Side-chain swaps in a minibinder designed against a Eubacteriales cysteine hydrolase

The target was a cysteine hydrolase from Eubacteriales: MNRKEIIMERFTNQDQVIENSQTVLWELMEQLNRLPTLSLADLKKEETALAIVDVVNGFAKEGLLSSPRIQGIISPIAEMLEKFKEKDMTVVAFADSHTSDSVELKNYVQHCIAGTYESEIVEEIQQIGGYTNFPKNSTNGFLEEDFQQWYAQHENIKNWIVTGDCTDICILNFALTLKNDYNRKNKESRVIVPLHIVETYHSKGHDADFMNLASAMIMLNQGIELVRSVQ

The starting design was a minibinder of 78 residues: MSFEEILALLASDDPDEVYDGMRNILRYLRDPDNGLTRAMLEQFYAALERAYERFEDNPQMNHVAYNFEEYVEARMAQ

A model of the two together, with the target as the first chain:
């Protein structure tokens, strides 16, 4: 027996793996179809923040990492932002903004370079305003020093509505890190992801629907609250 | 950039040139008045498939959003 056969032994029953995966995905989709609608009125406005993650031109409008799927979440996010602004509620935004020497670009094609059109928040969101923007040089905006300083000044926030893209990357990283930061401090929190206003791109080897479903399952299993929509 | 120049970039052994070719396809698709034909689209698609095969082990290439058909569909709806 050669080493390749031994290394592949974990996945030697591919038919069973595929059959089990179909069952898991089917049951997950049925669970997601039963998700509730969240009323924003049920959250204390002084304890609630909206995060708008990476709704930037480089993912929504043009560039090699852009997708019409991401363009499609701009309008419902803008509606949410208007509601938060009308109620004088807290909003943060994260915008991918890489330096030319960013090591992340070894894994991703060059995109969202600081000072370029791709790194700008889309015009539809900019025109509304009412958010604090945090440029980020990684897939996890929680780690940015300016956000950490802001976050330390907003200990009243206990409820987070996390929106934007990509569901399986920047959304997942931020939501899980944020939840774990509350958990490690033994503080109650609600980290909420409305499925209608998160999205990811589709490409060869990255099926958008599959990645959205996989991310939803990971988030549910780790105490992130998923909702159908927010009213 | 011309159609022929884009095809030459997509055929390059330099992945950065291939990426430039891909960016120019997307810009081409967003311009409704550029005279893009079905035959040109088929040539772009064939060149993209060859590029993906040529660079399948390149991690940057694995993350490139391949939404060419979605942009074509959006353009045809105009």
């Amino acid at each position: 027996m050669n080493r390749k056969e031994i290394i592949m032994e974990r996945f030697t029953n591919q038919d069973q793996v595929i059959e089990n995966s179909q069952t898991v995905l089917w049951e997950l989709m049925e669970q997601l179809n039963r998700l509730p609608t969240l009323s924003l009125a049920d959250l204390k406005k002084e304890e609630t923040a909206l995060a708008i993650v990476d709704v930037v031109n480089g993912f929504a409008k043009e560039g090699l990492l852009s997708s019409p799927r991401i363009q499609g979440i701009i309008s419902p996010i803008a509606e949410m932002l208007e509601k938060f602004k009308e109620k004088d509620m807290t909003v943060v935004a994260f915008a991918d903004s890489h330096t030319s020497d960013s090591v992340e670009l070894k894994n991703y094609v060059q995109h969202c370079i600081a000072g370029t059109y791709e790194s700008e928040i889309v015009e539809e969101i900019q025109q509304i305003g009412g958010y604090t923007n945090f440029p980020k040089n990684s897939t996890n905006g929680f780690l940015e020093e300016d956000f950490q300083q802001w976050y330390a000044q907003h200990e009243n926030i206990k409820n987070w509505i996390v929106t934007g893209d990509c569901t399986d990357i920047c959304i997942l990283n931020f939501a899980l890190t944020l939840k774990n930061d509350y958990n490690r401090k033994n503080k109650e929190s609600r980290v909420i992801v409305p499925l209608h206003i998160v999205e990811t791109y589709h490409s060869k080897g990255h099926d958008a629907d599959f990645m959205n479903l996989a991310s939803a399952m990971i988030m549910l299993n780790q105490g992130i609250e998923l909702v159908r929509s927010v009213q | 950039m011309s159609f022929e120049e884009i095809l030459a970039l997509l055929a390059s052994d330099d992945p950065d040139e291939v990426y430039d070719g891909m960016r120019n396809i997307l810009r081409y698709l967003r311009d409704p008045d550029n005279g893009l034909t079905r035959a040109m689209l088929e040539q772009f698609y064939a060149a993209l498939e060859r590029a993906y095969e040529r660079f399948e082990d390149n991690p940057q290439m694995n993350h490139v959003a391949y939404n060419f058909e979605e942009y074509v569909e959006a353009r045809m709806a105009q």

The site comprised three largely looped stretches of the target: Ala60 to Gln71, Leu105 to Val109, and Tyr201 to Lys204. The binder met them with helices 2 and 4, which converged on target Leu64 and Val109. All structures and binding changes were predicted computationally, and none was confirmed by measurement. Each candidate was made from, and compared with, the best design so far, termed the baseline. Residues below belong to the binder unless assigned to the target.

(1) Val64Leu/Glu70Leu altered helix 4, where Val64 lay against target Leu64 and Val109, and Glu70 against target Pro68. The variant was predicted to bind less avidly than the baseline and was discarded. It could not be placed reliably on the target, so crowding by the larger residue at position 64 remained a conjecture.

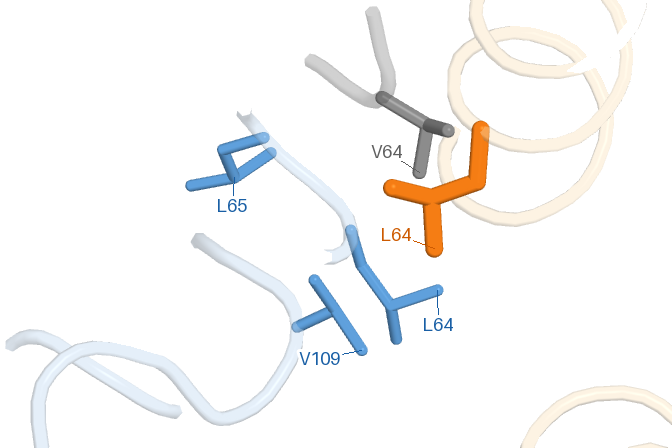
Val64Leu is shown near target Leu64, Leu65 and Val109, with the old side chain gray, the new one orange and target residues blue. The close-ups each come from a single predicted structure, whose polar contacts are dashed; the text follows the consensus of the predictions, so the two can differ.

(2) Tyr19Met/Glu70Lys replaced a helix 2 ring that touched target Leu64 and Val109, and reversed the charge beside target Pro68. Per the model, the pair probably lowered affinity, and the baseline stood. No dependable binding mode emerged, although a lysine could plausibly have been repelled by target Arg69.

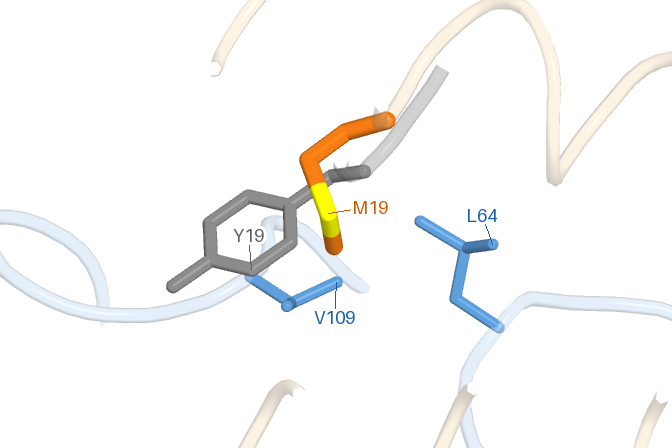
Tyr19Met is shown beside target Leu64 and Val109.

(3) In Arg23Pro/Tyr66Phe/Asn67His, the helix 2 arginine had touched target Leu64 and hydrogen-bonded to the backbone of target Gln110. On helix 4, Tyr66 had grazed target His202 to Lys204, and Asn67 had bonded to the backbone of target Ser66. The predicted interaction suffered, and the swaps were dropped. The binder's placement was uncertain, but proline may have disrupted helix 2.

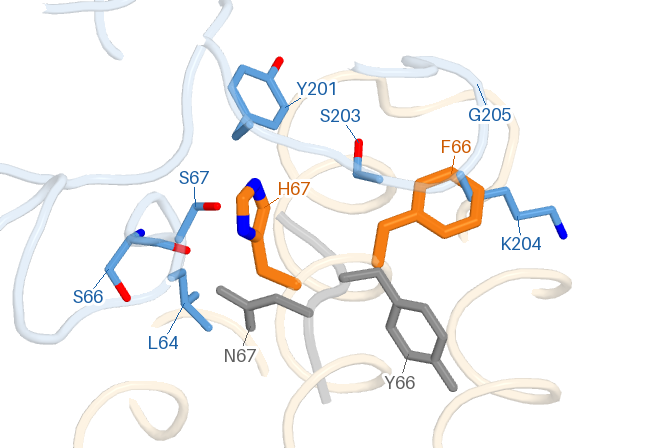
Asn67His and Tyr66Phe are overlaid on the earlier pose, near target Ser66, Tyr201, Ser203 and Lys204.

(4) Gln60Asp/Tyr66Gln changed the same tyrosine and a helix 4 glutamine that bonded to the backbone of target Leu105 and rested on target Tyr108 and Val109. The candidate was expected to bind less avidly and was not kept. Its contacts were unresolved, though aspartate would be a poor partner for backbone carbonyls.

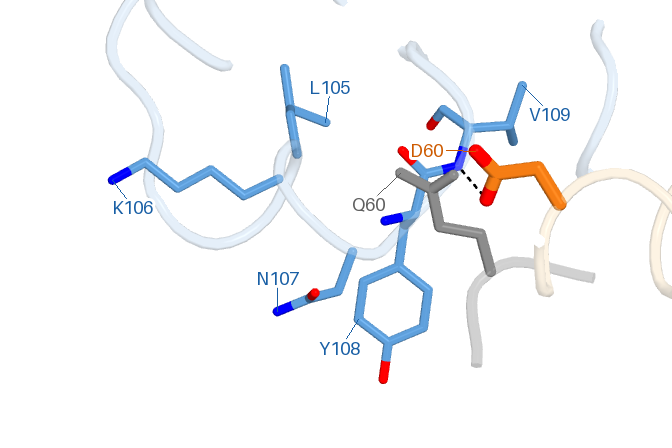
Gln60Asp is shown with target Leu105 to Val109.

(5) His63Leu/Glu70Thr/Tyr71Asp lay along helix 4. His63 had bonded to target Asn107 and touched target Tyr108, Tyr71 had bonded to target Ser66, and both Glu70 and Tyr71 had met target Pro68. Modelled affinity fell, leaving the baseline in place. No trustworthy complex was obtained, but losing two interface rings was a possible cause.

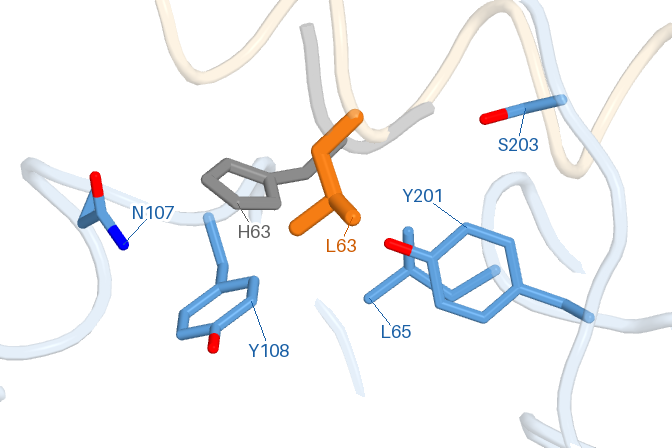
His63Leu is overlaid on the earlier pose, near target Leu65, Asn107, Tyr108 and Tyr201.

(6) Gln60Val/Ala65His removed the glutamine bonded to target Leu105 and enlarged a helix 4 alanine that nestled against target Leu65 and Tyr201 and shared a backbone hydrogen bond with target Leu64. The predicted interaction was essentially unaffected, so the baseline was retained. The binder shifted: Val60 met target Leu64 and Val109, His65 found no stable partner, and Arg27 formed a salt bridge with target Glu62. These gains may have offset the losses.

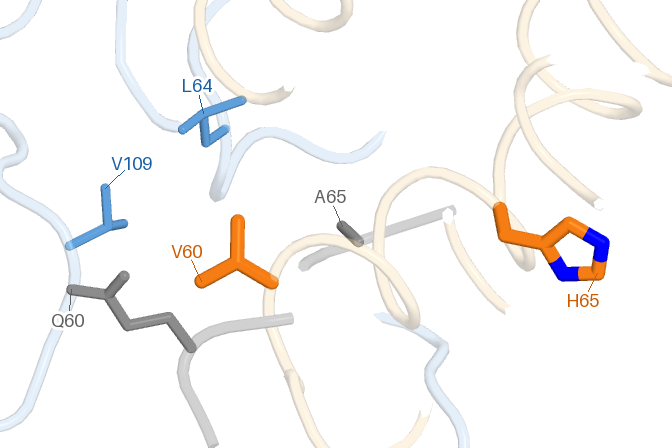
Gln60Val and Ala65His are shown with target Leu64 and Val109, the old binder overlaid on the new pose.

(7) Glu49Asp/His63Asp/Glu70Asn changed a helix 3 residue that brushed target Lys204, the histidine against target Asn107 and Tyr108, and the glutamate on target Pro68. The variant was predicted to bind less avidly and was set aside. Without a reliable structure, the cost of burying a charge at position 63 was only a tentative explanation.

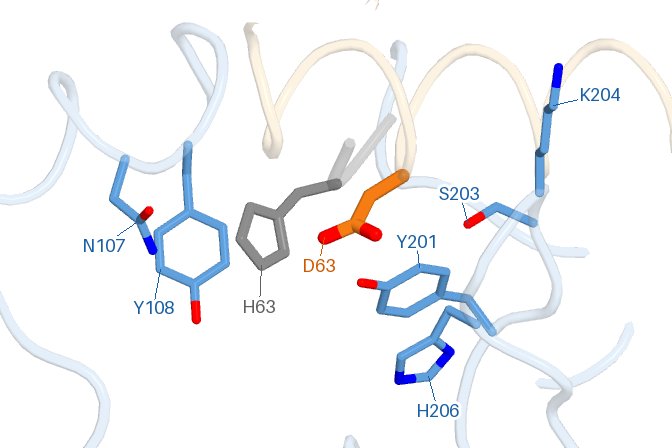
His63Asp is overlaid on the earlier pose, near target Asn107, Tyr108, Tyr201 and Ser203.

(8) Arg30Gln/Ala65Ile/Tyr71Phe replaced the helix 2 arginine paired with target Glu62, the alanine against target Leu65 and Tyr201, and the tyrosine bonded to target Ser66. Per the model, affinity probably dropped, and the candidate was rejected. Its orientation was undetermined, but glutamine could not form a salt bridge and phenylalanine lacked a hydroxyl, either of which may have mattered.

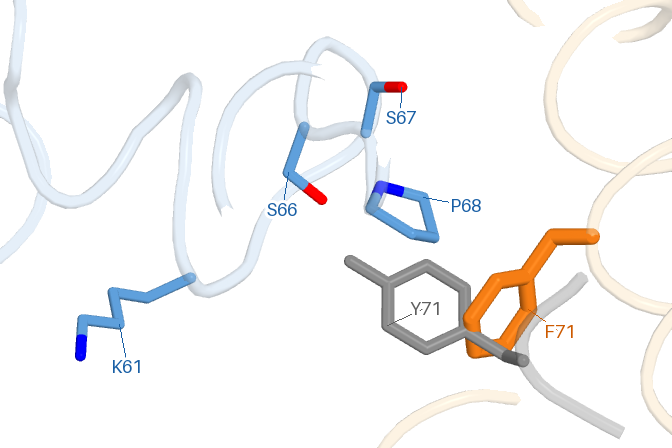
Tyr71Phe is overlaid on the earlier pose, near target Lys61, Ser66, Ser67 and Pro68.

(9) Met22Ala/Tyr71Trp shortened a helix 2 residue at the margin of target Leu64 and enlarged the ring at target Ser66 and Pro68. The computed interaction was about the same, and neither swap was adopted. Trp71 kept the bond to target Ser66 and spread over target Ser67, Pro68 and Gln71, while His63 exchanged target Tyr108 for target Leu65 and Tyr201. Either the broader contact added little or the loss of methionine cancelled it.

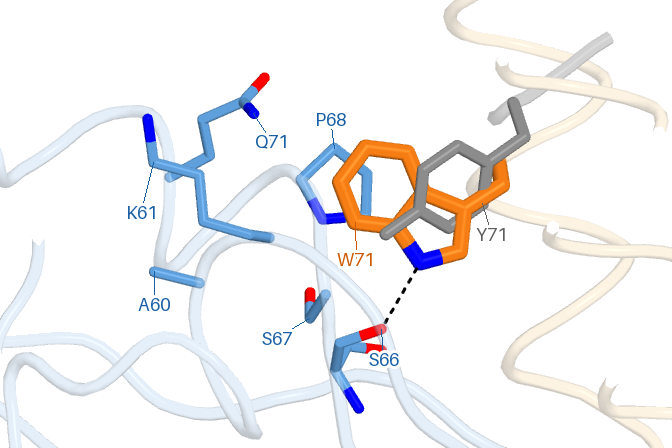
Tyr71Trp is shown with target Ser66, Ser67, Pro68 and Gln71.

(10) Asp33Ala/Phe68His/Tyr71Trp combined the same swap beside target Ser66 and Pro68 with changes to loop residue Asp33 and helix 4 residue Phe68, neither of which had a persistent target contact. The variant was predicted to bind far more avidly and became the baseline. His68 reached target Leu64, Trp71 bonded to both the side chain and backbone of target Ser66, and Asn67 gained a bond to the backbone of target Leu65. Comparison with candidate 9 suggested a role for His68, perhaps together with Trp71, but no swap was isolated.

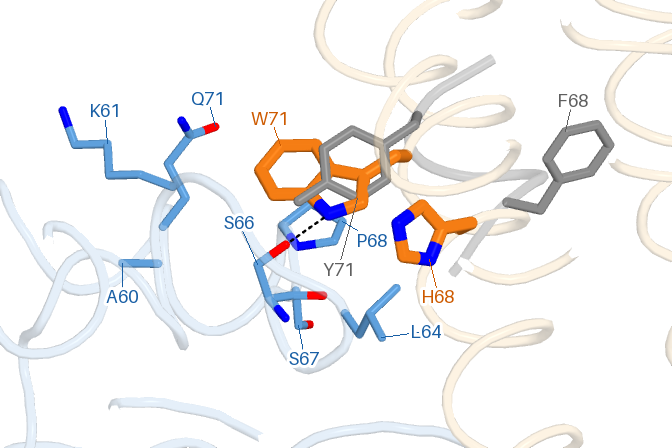
Tyr71Trp and Phe68His are shown with target Leu64, Ser66, Pro68 and Gln71.

(11) Tyr19Leu/Asn62Tyr/His68Thr replaced two rings resting on target Leu64 and a helix 4 asparagine that skimmed target Ser203. Modelled affinity fell sharply, and the baseline stood. Leu19 retained target Leu64 but lost target Val109, Thr68 made no lasting contact, and a salt bridge from Glu70 to target Arg69 disappeared. Tyr62 met target Lys204, which apparently could not compensate for the thinner cover over the hydrophobic patch.

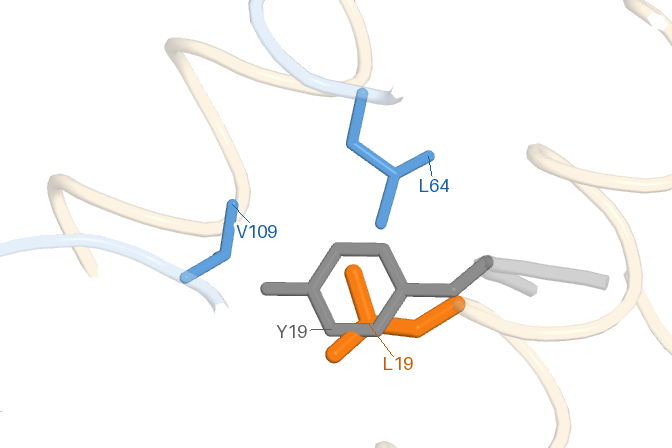
Tyr19Leu is shown beside target Leu64 and Val109.

(12) Arg23Leu/Tyr52Ser exchanged the arginine on target Leu64 and a helix 3 tyrosine hydrogen-bonded to target Lys204. The predicted interaction benefited, and both swaps were carried forward. Leu23 covered target Gly63 and Leu64, Ser52 had no regular partner, Leu26 reached target Glu62, and Gln60 bonded to the backbone of target Asn107. Leucine plausibly suited this nonpolar surface better than arginine, although Ser52 may also have contributed.

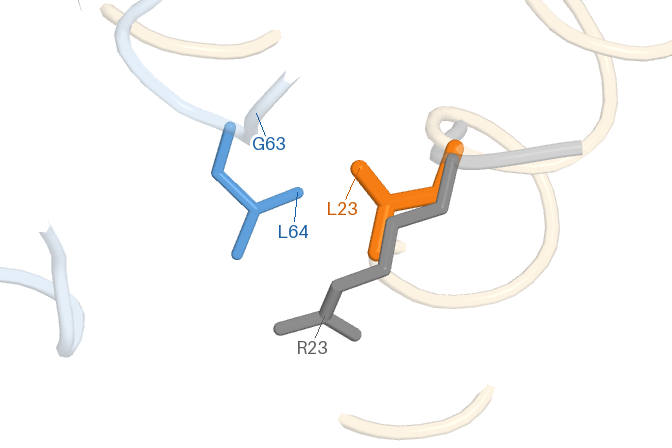
Arg23Leu is shown beside target Gly63 and Leu64.

(13) Glu56Asp/Gln60Lys/Val64Ser changed a loop residue with no stable contact, the glutamine along target Asn107 to Val109, and the valine on target Leu64 and Val109. The candidate was expected to bind more avidly and became the baseline. Asp56 formed a salt bridge with target Lys204, Lys60 bonded to the backbone of target Leu105 and Lys106, and Ser64 to that of target Leu64. The gain may have come from pairing a charge and satisfying exposed backbone groups, though the contributions could not be separated.

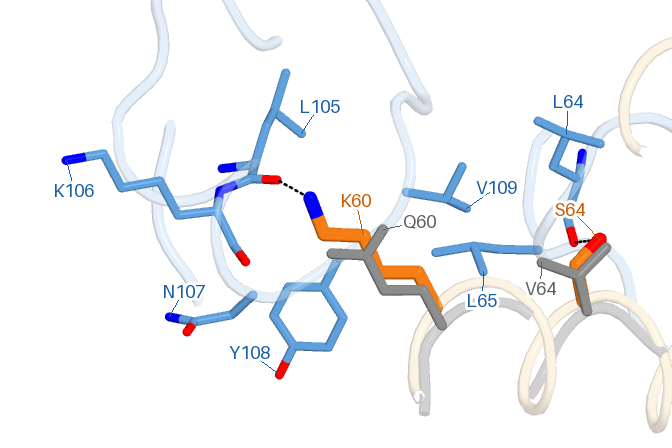
Gln60Lys and Val64Ser are shown with target Leu64 and target Leu105 to Val109.

(14) Met22Ala/Tyr66Trp altered the methionine that grazed target Leu64 and the tyrosine now lying along target His202 to Lys204. Per the model, the pair probably lowered affinity greatly, and it was discarded. Trp66 lay instead on target Leu64 and Val109, and Ala22 touched target Leu64 while Leu23 left it. The Asp56 salt bridge and the bond from Lys60 to target Leu105 were lost, suggesting an unfavorable rearrangement of the interface.

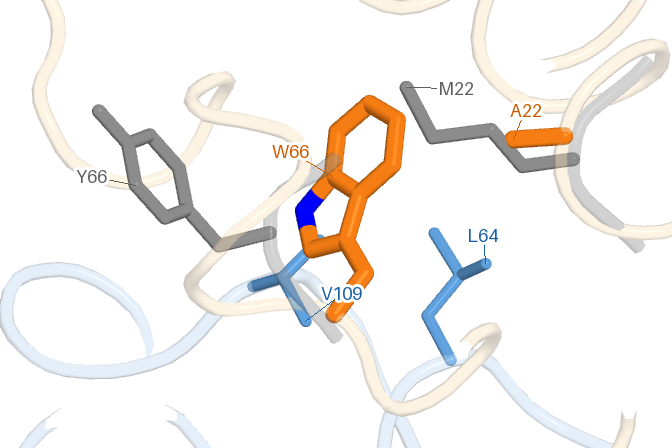
Tyr66Trp and Met22Ala are shown with target Leu64 and Val109, the old binder overlaid on the new pose.

(15) Glu17Asp/Ser64Val/Tyr66Trp changed a helix 2 residue without a consistent partner, the serine bonded to target Leu64, and the tyrosine along target His202 to Lys204. The computed interaction suffered, so the baseline remained. Asp17 stayed unengaged and Trp66 kept the tyrosine's partners. Val64 regained target Val109 but gave up the hydrogen bond, a plausible cost, and Lys60 no longer rested on target Lys106.

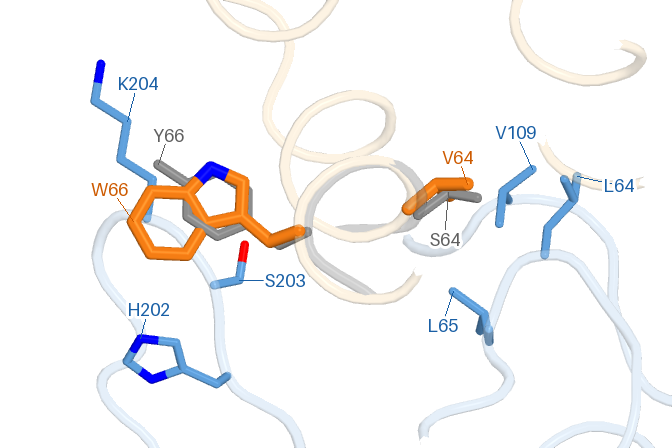
Tyr66Trp and Ser64Val are shown with target Leu64, Val109 and His202 to Lys204.

(16) Asn62Gln/Ser64Val/Tyr66Trp repeated two of those swaps and lengthened Asn62, whose backbone bonded to target Ser203. The variant was predicted to bind less avidly and was not kept. Gln62 only brushed target Ser203 and Lys204, while Val64 and Trp66 behaved as in candidate 15. The recurrence implicated the shared pair without distinguishing between them.

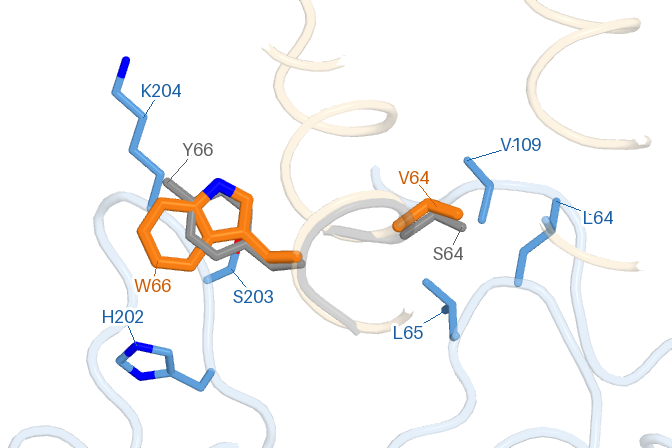
Target Leu64, Leu65, Val109 and His202 to Lys204 are drawn around Tyr66Trp and Ser64Val.

(17) Leu23Met/Arg30Phe replaced the leucine on target Gly63 and Leu64 and the arginine now bonded to the backbone of target Lys61. Modelled affinity declined, and the swaps were rejected. Met23 preserved the leucine's contacts, whereas Phe30 held none steadily, making the lost arginine the likelier cause.

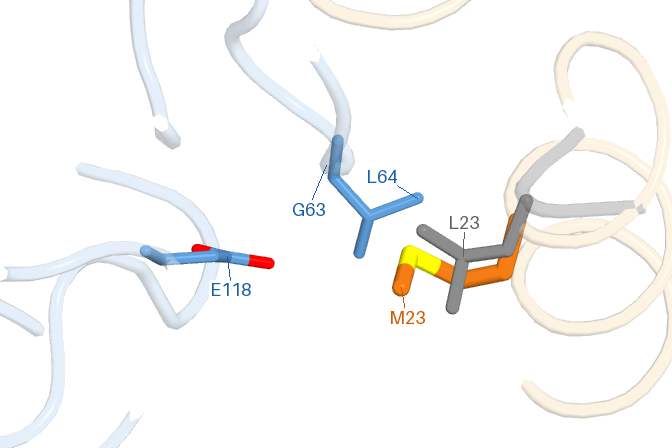
Leu23Met is shown with target Gly63, Leu64 and Glu118.

The best design was candidate 13, which carried Arg23Leu/Asp33Ala/Tyr52Ser/Glu56Asp/Gln60Lys/Val64Ser/Phe68His/Tyr71Trp. Its interface was modelled with confidence, and it was predicted to bind far more avidly than the starting design.

Its sequence was: MSFEEILALLASDDPDEVYDGMLNILRYLRDPANGLTRAMLEQFYAALERASERFDDNPKMNHSAYNHEEWVEARMAQ

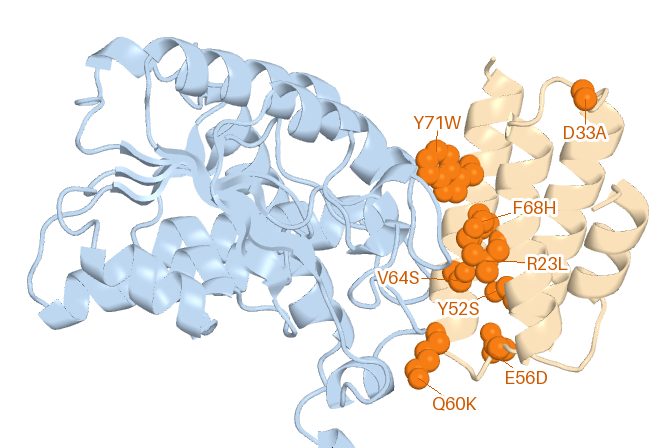
The final complex is shown with the target pale blue, the binder pale orange and side chains that differ from the start as orange spheres.

Because swaps always came in groups, the preferences of individual positions remained inferences. The predictions favored surrounding target Leu64 with rings at positions 19 and 68 and leucine at 23, and covering target Ser66 to Pro68 with a large, hydrogen-bonding aromatic at 71. They also favored hydrogen-bond donors facing the target backbone, namely Arg30, Lys60, Asn67 and the small Ser64. His63 lay against target Leu65 and Tyr201, and Tyr66 along target His202 to Lys204. Complementary charges completed the interface, with Arg27, Asp56 and Glu70 opposite target Glu62, Lys204 and Arg69, respectively.

The predictions disfavored combinations that put proline in helix 2, aspartate at 60, 63 or 71, or leucine at 64, or that restored valine there. Every candidate that replaced Tyr19, Arg30, His63, Tyr66 or Glu70 was also predicted to bind less well.